Client: What chemical problem does this site on the Bacteroidales fluoroacetyl-CoA-specific thioesterase-like domain-containing protein pose for an antibody?

Consultant: It mixes hydrophobic side chains with acidic and basic ones. A binder has to cover the greasy surface while giving nearby charges either a partner or access to water.

Client: Here is the target: MEELKIGMKNRSEMTVTDETTAIRYDSGALPVFSTPAMLALMEGASWHLVKNVSGQDTVGTLVNIEHLRACKVGTKVWAEAELTAIEGRKLSFNVTACDDKGVIGKGYHERFIVDPERFMGKL

And here is the starting antibody Fv: VH: QVQLVQSGAEVKKPGASVKVSCKASGYTLTNYSIHWVRQAPGQGLEWMGRITFYRPDDKYAPRLQDRVTMTRDTSTSTVYMELSSLRSEDTAVYYCARDYLGIFDYWGQGTTVTVSS VL: DVVMTQSPLSLPVTLGQPASISCKSSQSLENEFGSFSINWFQQRPGQSPRRLIYWMDKLDSGVPDRFSGSGSGTDFTLKISRVEAEDVGVYYCMQNLQGPWTFGQGTRLEIK

In silico complex, binder last:
């Protein structure tokens, strides 16, 4: 396991399917890549960055994102998370989602390092 | 290997200022906050403040904030703590410490500052 | 400011016997996620402080497992199951939940 460092990046990829459309998520009426699924891809890139580098578990605490361009079913998409701040156990990320034509979404995400047993026990 | 190496001991008169340096090696200085902690002879530890590098969020202990300034020189991987209007009660060993995930994981060797008339 | 109160301030211990140091905070050090912001440091004679335990009960690398931390809410304990000669020094608890960050007064551990 290594130390977390500002500037570290991680990437998650997927292909848009009928299961990840706005219709399926009930986030809209069109068969396009849903905003919730894009956010899930961004969060995935973020928490895997932390888990892979330092082995720590995190929970999401804040999202502020823009969904800038629609994608059809069948589009290959990815998200990149960049660690931009470490403030105690609070971690800040820039997140960007792209397809082969460029940026489809971007924003800011915060996560907090937790002990899974204590976190779940307090629920 | 992470190291924090501090400047040498200082003797000062009341009313003067002191500036202590802390040079970081073995990591990129701007990744983590640096805190300053002091210890008067025979006494416990007192947090003085911290300097951050990725946003303007420096914090000083309220009882010192009018007299303490923390600065940096990233080209030399060095941070500084300056304490002004020195009094005899400021006689202490001054430590810098690296903050990783809210944990002081590496400490400098300490700098003795003696304030005497 | 969060006040950290250690007891005892002086702890003479017979070699090989257990030791226990209490630290009480003036407010809870547990956040909404069940995470604790209390740490323990050891300062051996003539040395800089050294991290022993972080996040209440996580041992730092190279710290013997005869050290342990525990607690809840405002009451925290550092235990040494069997004191060895190299354990002589001053032990501090520290909270870093709320600024300014504050230390306990220290507990001086000595061999009888």
């Amino acid at each position: 396991m290594e130390e977390l460092k500002i500037g570290m990046k991680n990437r998650s990829e997927m292909t848009v399917t009928d299961e990840t459309t706005a219709i399926r998520y009930d986030s809209g009426a069109l068969p396009v890549f849903s905003t919730p699924a894009m956010l899930a891809l961004m969060e995935g890139a973020s928490w895997h960055l932390v888990k892979n580098v330092s082995g720590q578990d995190t929970v999401g605490t804040l999202v502020n994102i823009e969904h800038l361009r629609a994608c059809k079913v069948g589009t290959k998409v990815w998200a990149e998370a960049e660690l931009t701040a470490i403030e105690g156990r609070k971690l800040s990320f820039n997140v960007t989602a792209c397809d082969d034509k460029g940026v489809i979404g971007k924003g800011y995400h915060e996560r907090f390092i937790v002990d899974p047993e204590r976190f779940m026990g307090k629920l | 290997q992470v190291q924090l190496v501090q400047s040498g001991a200082e003797v000062k008169k009341p009313g003067a200022s002191v500036k202590v340096s802390c040079k970081a090696s073995g990591y990129t200085l701007t990744n983590y906050s640096i805190h300053w902690v002091r210890q008067a002879p025979g006494q416990g530890l007192e947090w003085m403040g911290r300097i951050t590098f990725y946003r303007p969020d420096d914090k000083y202990a309220p009882r010192l904030q009018d007299r303490v300034t923390m600065t940096r020189d990233t080209s030399t991987s060095t941070v500084y703590m300056e304490l002004s209007s020195l009094r005899s009660e400021d006689t202490a060993v001054y430590y810098c410490a690296r903050d990783y995930l809210g944990i002081f994981d590496y400490w400098g060797q300490g700098t003795t500052v003696t304030v005497s008339s | 400011d969060v006040v950290m109160t250690q007891s005892p301030l002086s702890l003479p211990v017979t070699l090989g016997q257990p030791a226990s140091i209490s630290c009480k905070s003036s407010q809870s050090l547990e956040n909404e996620f069940g995470s604790f912001s209390i740490n323990w440091f050891q300062q051996r004679p003539g040395q800089s402080p050294r991290r022993l335990i972080y996040w209440m009960d996580k041992l730092d690398s190279g710290v013997p497992d005869r050290f342990s931390g525990s607690g809840s809410g405002t009451d925290f304990t550092l235990k040494i199951s069997r004191v060895e000669a190299e354990d002589v020094g001053v032990y501090y608890c520290m909270q870093n939940l709320q600024g300014p960050w504050t230390f306990g007064q220290g507990t001086r551990l000595e061999i009888k």

Consultant: We can call the binder's heavy and light chains HC and LC, numbering each sequentially rather than by an antibody scheme. Every structure and binding effect here comes from computation, not measurement.

Client: With the starting design as the reference, what does HC R98N + LC M56Y do?

Consultant: It is predicted to weaken binding greatly. In the reference, HC Arg98 forms a salt bridge with target Glu3, while LC Met56 only grazes target Arg118. Losing the bridge is a plausible cause, but the candidate has no reliable pose to inspect.

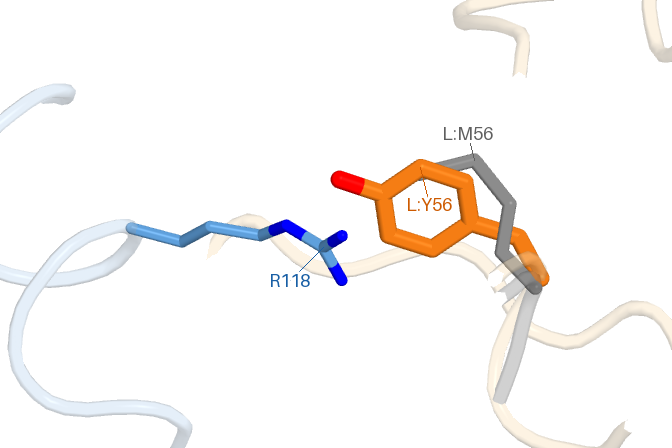
LC M56Y overlaid on the reference pose near target Arg118, with the old side chain gray, the new one orange and the target blue. In every panel, a dashed line is a polar contact in that particular model; the text follows the consensus of the predictions, so the two can differ.

Client: What about HC Y54H + LC F36M + LC S37N?

Consultant: Predicted binding is about the same, so the reference stays. HC His54 keeps the packing on target Ile6 and Ala85 but loses the contacts with Ile86 and Glu87. LC Met36 still lies against target Arg118, though its backbone bond to Arg89 goes, and LC Asn37 preserves serine's hydrogen bond to target Arg89. New packing elsewhere may offset the losses.

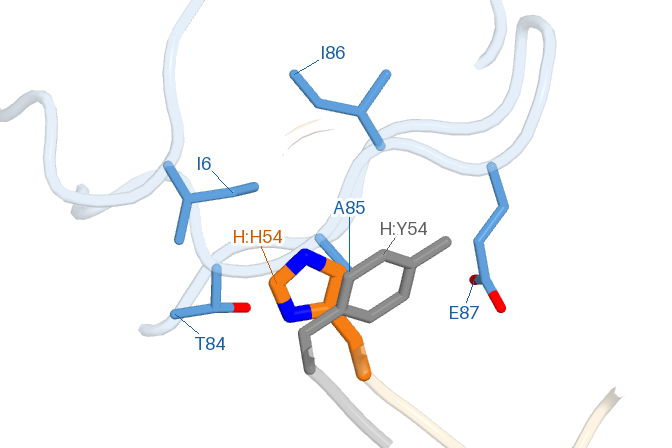
HC Y54H beside target Ile6, Ala85, Ile86 and Glu87.

Client: And LC S37R + LC D57P?

Consultant: This candidate is predicted to bind far more weakly. It gives up a hydrogen bond from LC Ser37 to target Arg89 and a salt bridge from LC Asp57 to target Arg118. Its placement is uncertain, but adding a positive charge and removing a negative one probably suits these arginines poorly.

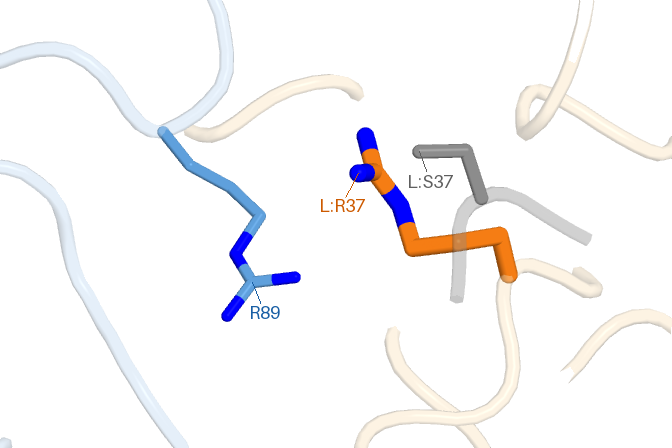
LC S37R with target Arg89.

Client: How does HC N31S + HC Y54H fare?

Consultant: Much weaker binding is predicted. HC residue 31 trades its backbone partner, target Ile6, for Thr84 and Ile86, while HC His54 moves toward target Ser92 and Tyr108. The salt bridges from HC Arg55 and Arg98 to target Glu87 and Glu3 disappear, suggesting that the shifted pose is the problem.

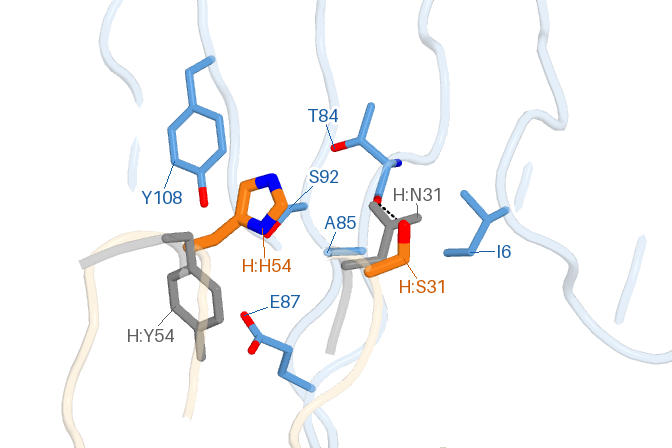
HC N31S + HC Y54H near target Ile6, Thr84, Glu87 and Tyr108, with the reference binder overlaid on the new pose.

Client: What happens with HC R55N + HC Y100L?

Consultant: The pair is predicted to weaken binding sharply. In the reference, HC Arg55 pairs with target Glu87 and bonds to Ser92, while HC Tyr100 rests on target Glu3 and Leu4 and bonds to the latter's backbone. No dependable pose emerges, but asparagine lacks the charge and leucine the hydroxyl.

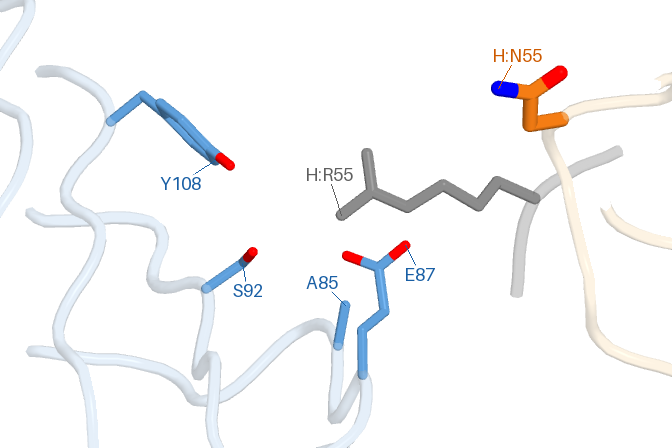
HC R55N overlaid on the reference pose near target Glu87 and Ser92.

Client: And HC N31S + LC N31D?

Consultant: The prediction is essentially unchanged, and neither mutation is kept. HC Ser31 retains the bond to target Ile6's backbone. LC residue 31, previously marginal, gains a salt bridge to target Arg89, but LC Phe36 loses its backbone bond to that arginine, perhaps an even trade.

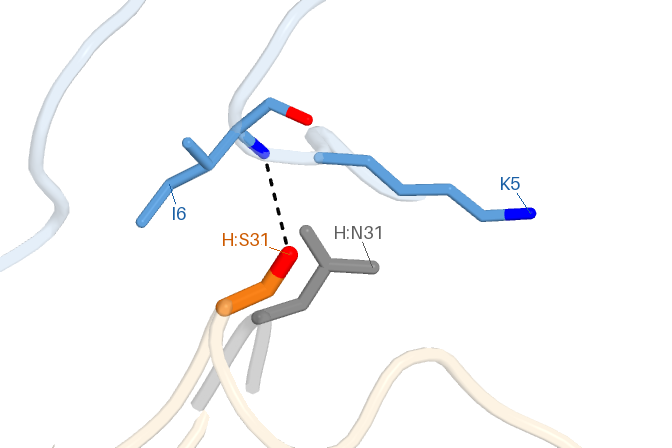
HC N31S beside target Lys5 and Ile6.

Client: What about LC S37Y + LC D60S?

Consultant: It is predicted to strengthen binding, and becomes the reference. LC Tyr37 lies against target Arg89, where serine offered a hydrogen bond. An aromatic ring can cover much of an arginine, which may explain the gain. LC residue 60 has no lasting target contact before or after, although removing its charge could also contribute.

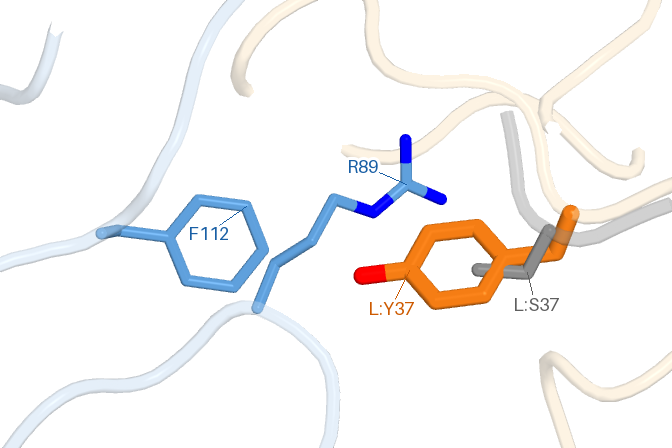
LC S37Y with target Arg89 and Phe112.

Client: How does HC T30P + LC E30Y compare?

Consultant: It is predicted to bind more weakly than the new reference. HC residue 30 only brushes target Ile6 either way. LC Tyr30 still touches target Lys122 but cannot replace glutamate's salt bridge, a likely cost alongside some packing lost elsewhere.

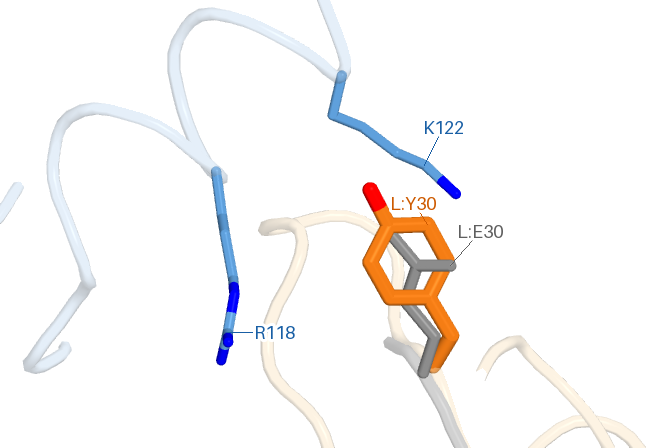
LC E30Y near target Arg118 and Lys122.

Client: And HC R55K + HC L101D + LC N31R?

Consultant: Predicted binding falls steeply, with no trustworthy pose. HC Leu101 normally meets target Ile113, an unfriendly neighbor for aspartate. The other mutations alter the bridge to target Glu87 and put positive charge near target Lys122, so blame cannot be assigned.

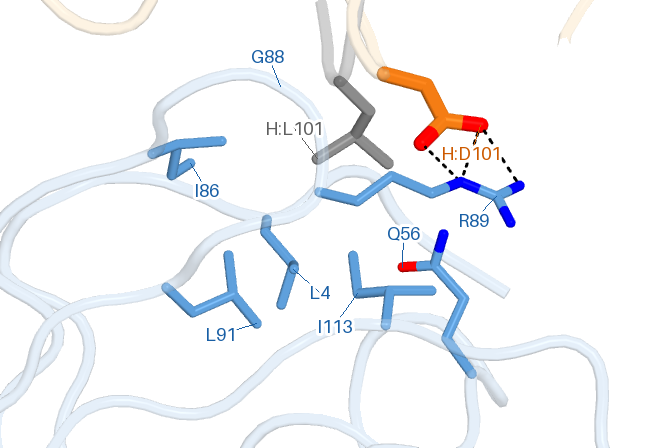
HC L101D among target Leu4, Ile86, Leu91 and Ile113.

Client: What does LC S35D + LC Y37R + LC M56D do?

Consultant: It is predicted to weaken binding greatly. The aspartates turn marginal contacts into salt bridges with target Arg89 and Arg118. However, LC Arg37 loses tyrosine's hold on target Arg89, and the LC Phe36 backbone bond goes too. Extra charge pairs apparently do not guarantee a gain.

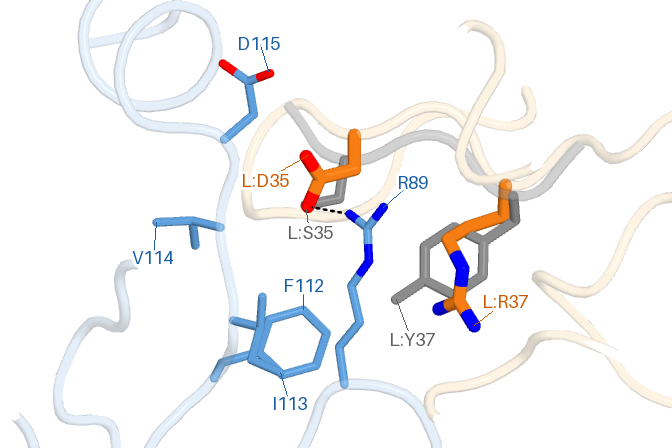
LC S35D + LC Y37R near target Arg89, Ile113 and Asp115.

Client: How about HC G102A + LC G34Y + LC W55G?

Consultant: This one is predicted to bind more weakly. HC Ala102 gains contact with target Arg89, while LC Tyr34 remains peripheral. Removing the LC Trp55 ring sacrifices packing on target Arg89 and Ile113, probably more than a methyl group can repay.

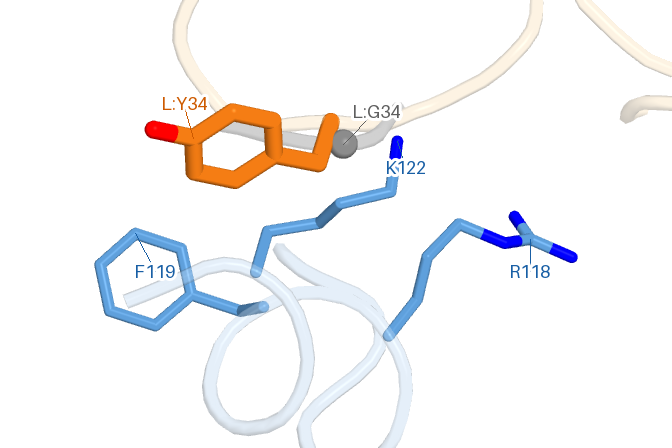
LC G34Y near target Arg118, Phe119 and Lys122.

Client: And HC L101I + LC S35D?

Consultant: Together they are predicted to weaken binding. HC Ile101 keeps target Ile113 and adds Ile86, while LC Asp35 gains a salt bridge to target Arg89. These contacts do not explain the decline.

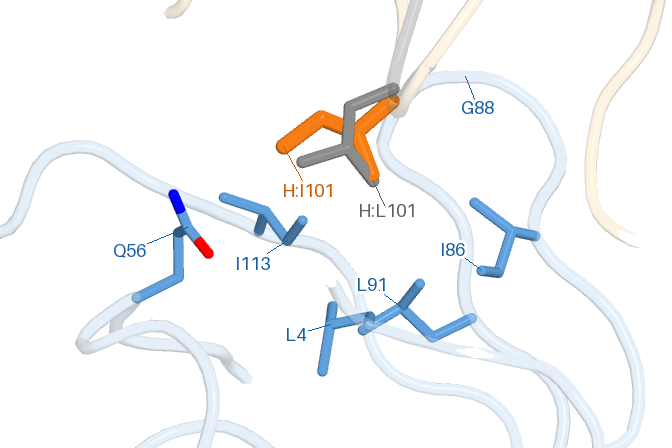
HC L101I among target Leu4, Ile86, Leu91 and Ile113.

Client: What happens with HC R55K + HC Y100N + HC L101H?

Consultant: Far weaker binding is expected. The original residues engage target Glu87, Glu3, Leu4 and Ile113. The candidate cannot be placed reliably, but making HC positions 100 and 101 more polar plausibly undermines their packing.

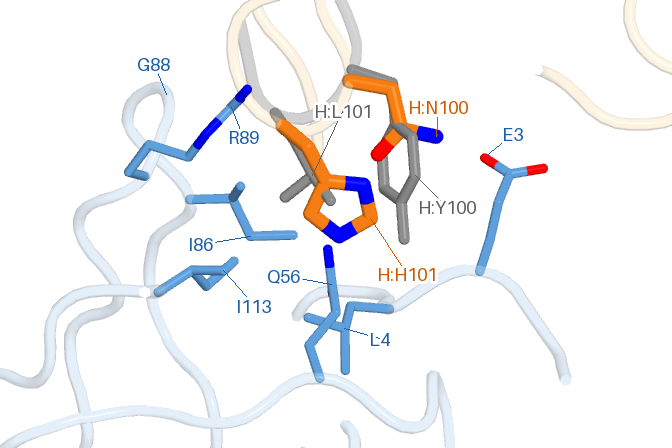
HC Y100N + HC L101H near target Glu3, Leu4 and Ile113.

Client: What about LC F33Y + LC S35R?

Consultant: The pair is predicted to weaken binding severely. In the reference, LC Phe33 nestles against target Thr61, Phe112, Val114 and Phe119, and LC Ser35 sits near target Arg89. A hydroxyl in that mostly greasy patch, or repulsion between arginines, could be responsible, though there is no firm pose to check.

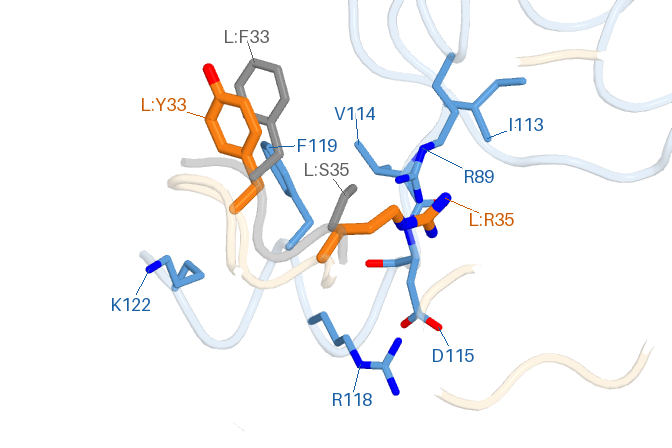
LC F33Y + LC S35R overlaid on the reference pose near target Arg89, Val114 and Phe119.

Client: And HC T28S + HC Y54H?

Consultant: Predicted binding hardly moves, so the reference stands. HC residue 28 makes no steady contact in either form. HC His54 keeps target Ala85, exchanges packing on Glu87 for Ile6 and bonds to the Ile86 backbone. Histidine therefore seems tolerable in some combinations.

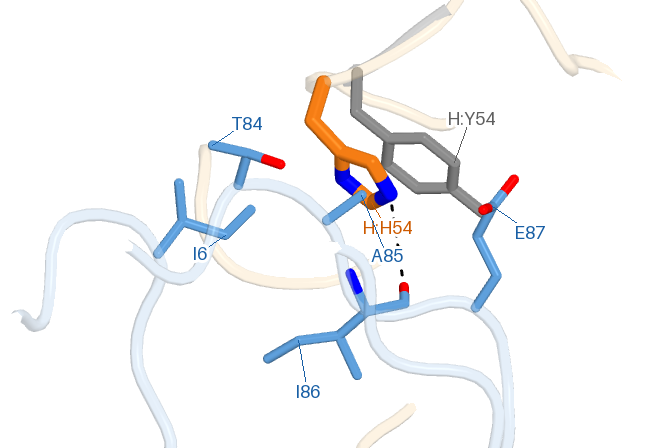
HC Y54H with target Ile6, Ala85, Ile86 and Glu87.

Client: How does HC N31D + LC F33L + LC S35N fare?

Consultant: It is predicted to bind more tightly, and all three mutations enter the reference. Where serine made only glancing contact, LC Asn35 presses against target Arg89 and hydrogen-bonds to the Ile113 backbone. LC Leu33 loses target Thr61 but holds Phe112, Val114 and Phe119. HC Asp31 stays against target Lys5 while losing the bond to Ile6. The new backbone bond is an attractive explanation, but no candidate isolates it.

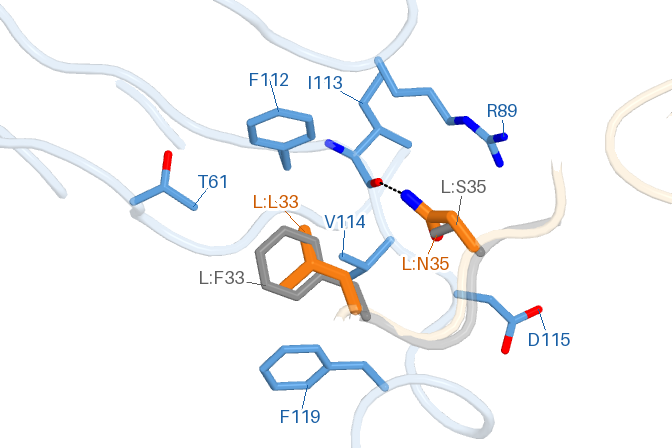
LC F33L + LC S35N among target Arg89, Phe112, Ile113, Val114 and Phe119.

Client: What does HC D105N + LC W55Y do?

Consultant: It is predicted to weaken binding greatly. HC Asn105 replaces a like-charge encounter with target Glu3 by a hydrogen bond, which looks helpful. Yet LC Tyr55 keeps only target Arg89, losing tryptophan's contact with Ile113, and the LC Phe36 backbone bond disappears. Those losses may dominate.

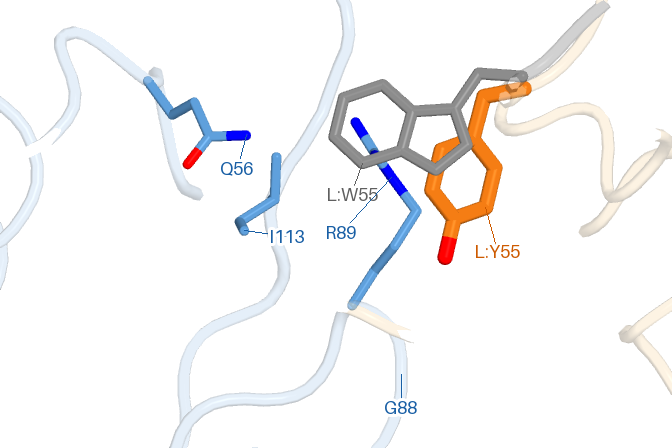
LC W55Y beside target Arg89 and Ile113.

Client: Which design comes out best overall?

Consultant: The one carrying HC N31D + LC F33L + LC S35N + LC S37Y + LC D60S, which is predicted to bind more tightly than the start and has a confidently modelled interface. Its sequence is: VH: QVQLVQSGAEVKKPGASVKVSCKASGYTLTDYSIHWVRQAPGQGLEWMGRITFYRPDDKYAPRLQDRVTMTRDTSTSTVYMELSSLRSEDTAVYYCARDYLGIFDYWGQGTTVTVSS VL: DVVMTQSPLSLPVTLGQPASISCKSSQSLENELGNFYINWFQQRPGQSPRRLIYWMDKLSSGVPDRFSGSGSGTDFTLKISRVEAEDVGVYYCMQNLQGPWTFGQGTRLEIK

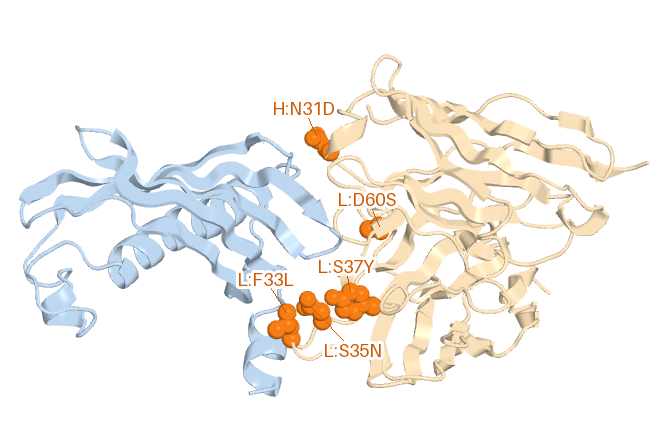
The final complex, with the target pale blue, the binder pale orange and side chains that differ from the start as orange spheres.

Client: So what does this target want from a binder?

Consultant: The predictions favor surrounding target Arg89 with neutral side chains: aromatic LC Tyr37 and Trp55, plus LC Asn35, which also reaches the target backbone. They favor hydrophobic residues at LC 33, against target Phe112, Val114 and Phe119, and at HC 101, against target Ile113. HC Tyr32, Tyr54 and Tyr100 combine packing with hydrogen bonds to the target backbone.

They also favor keeping the established charge pairs: HC Arg55 and Arg98 with target Glu87 and Glu3, and LC Glu30, Asp57 and Lys58 with target Lys122, Arg118 and Asp115, respectively. They argue against arginine at LC 35 or 37, aspartate at LC 35 despite its salt bridge, polar residues at HC 101 and shrinking LC Trp55. Because the mutations come in groups, each of these preferences remains an inference.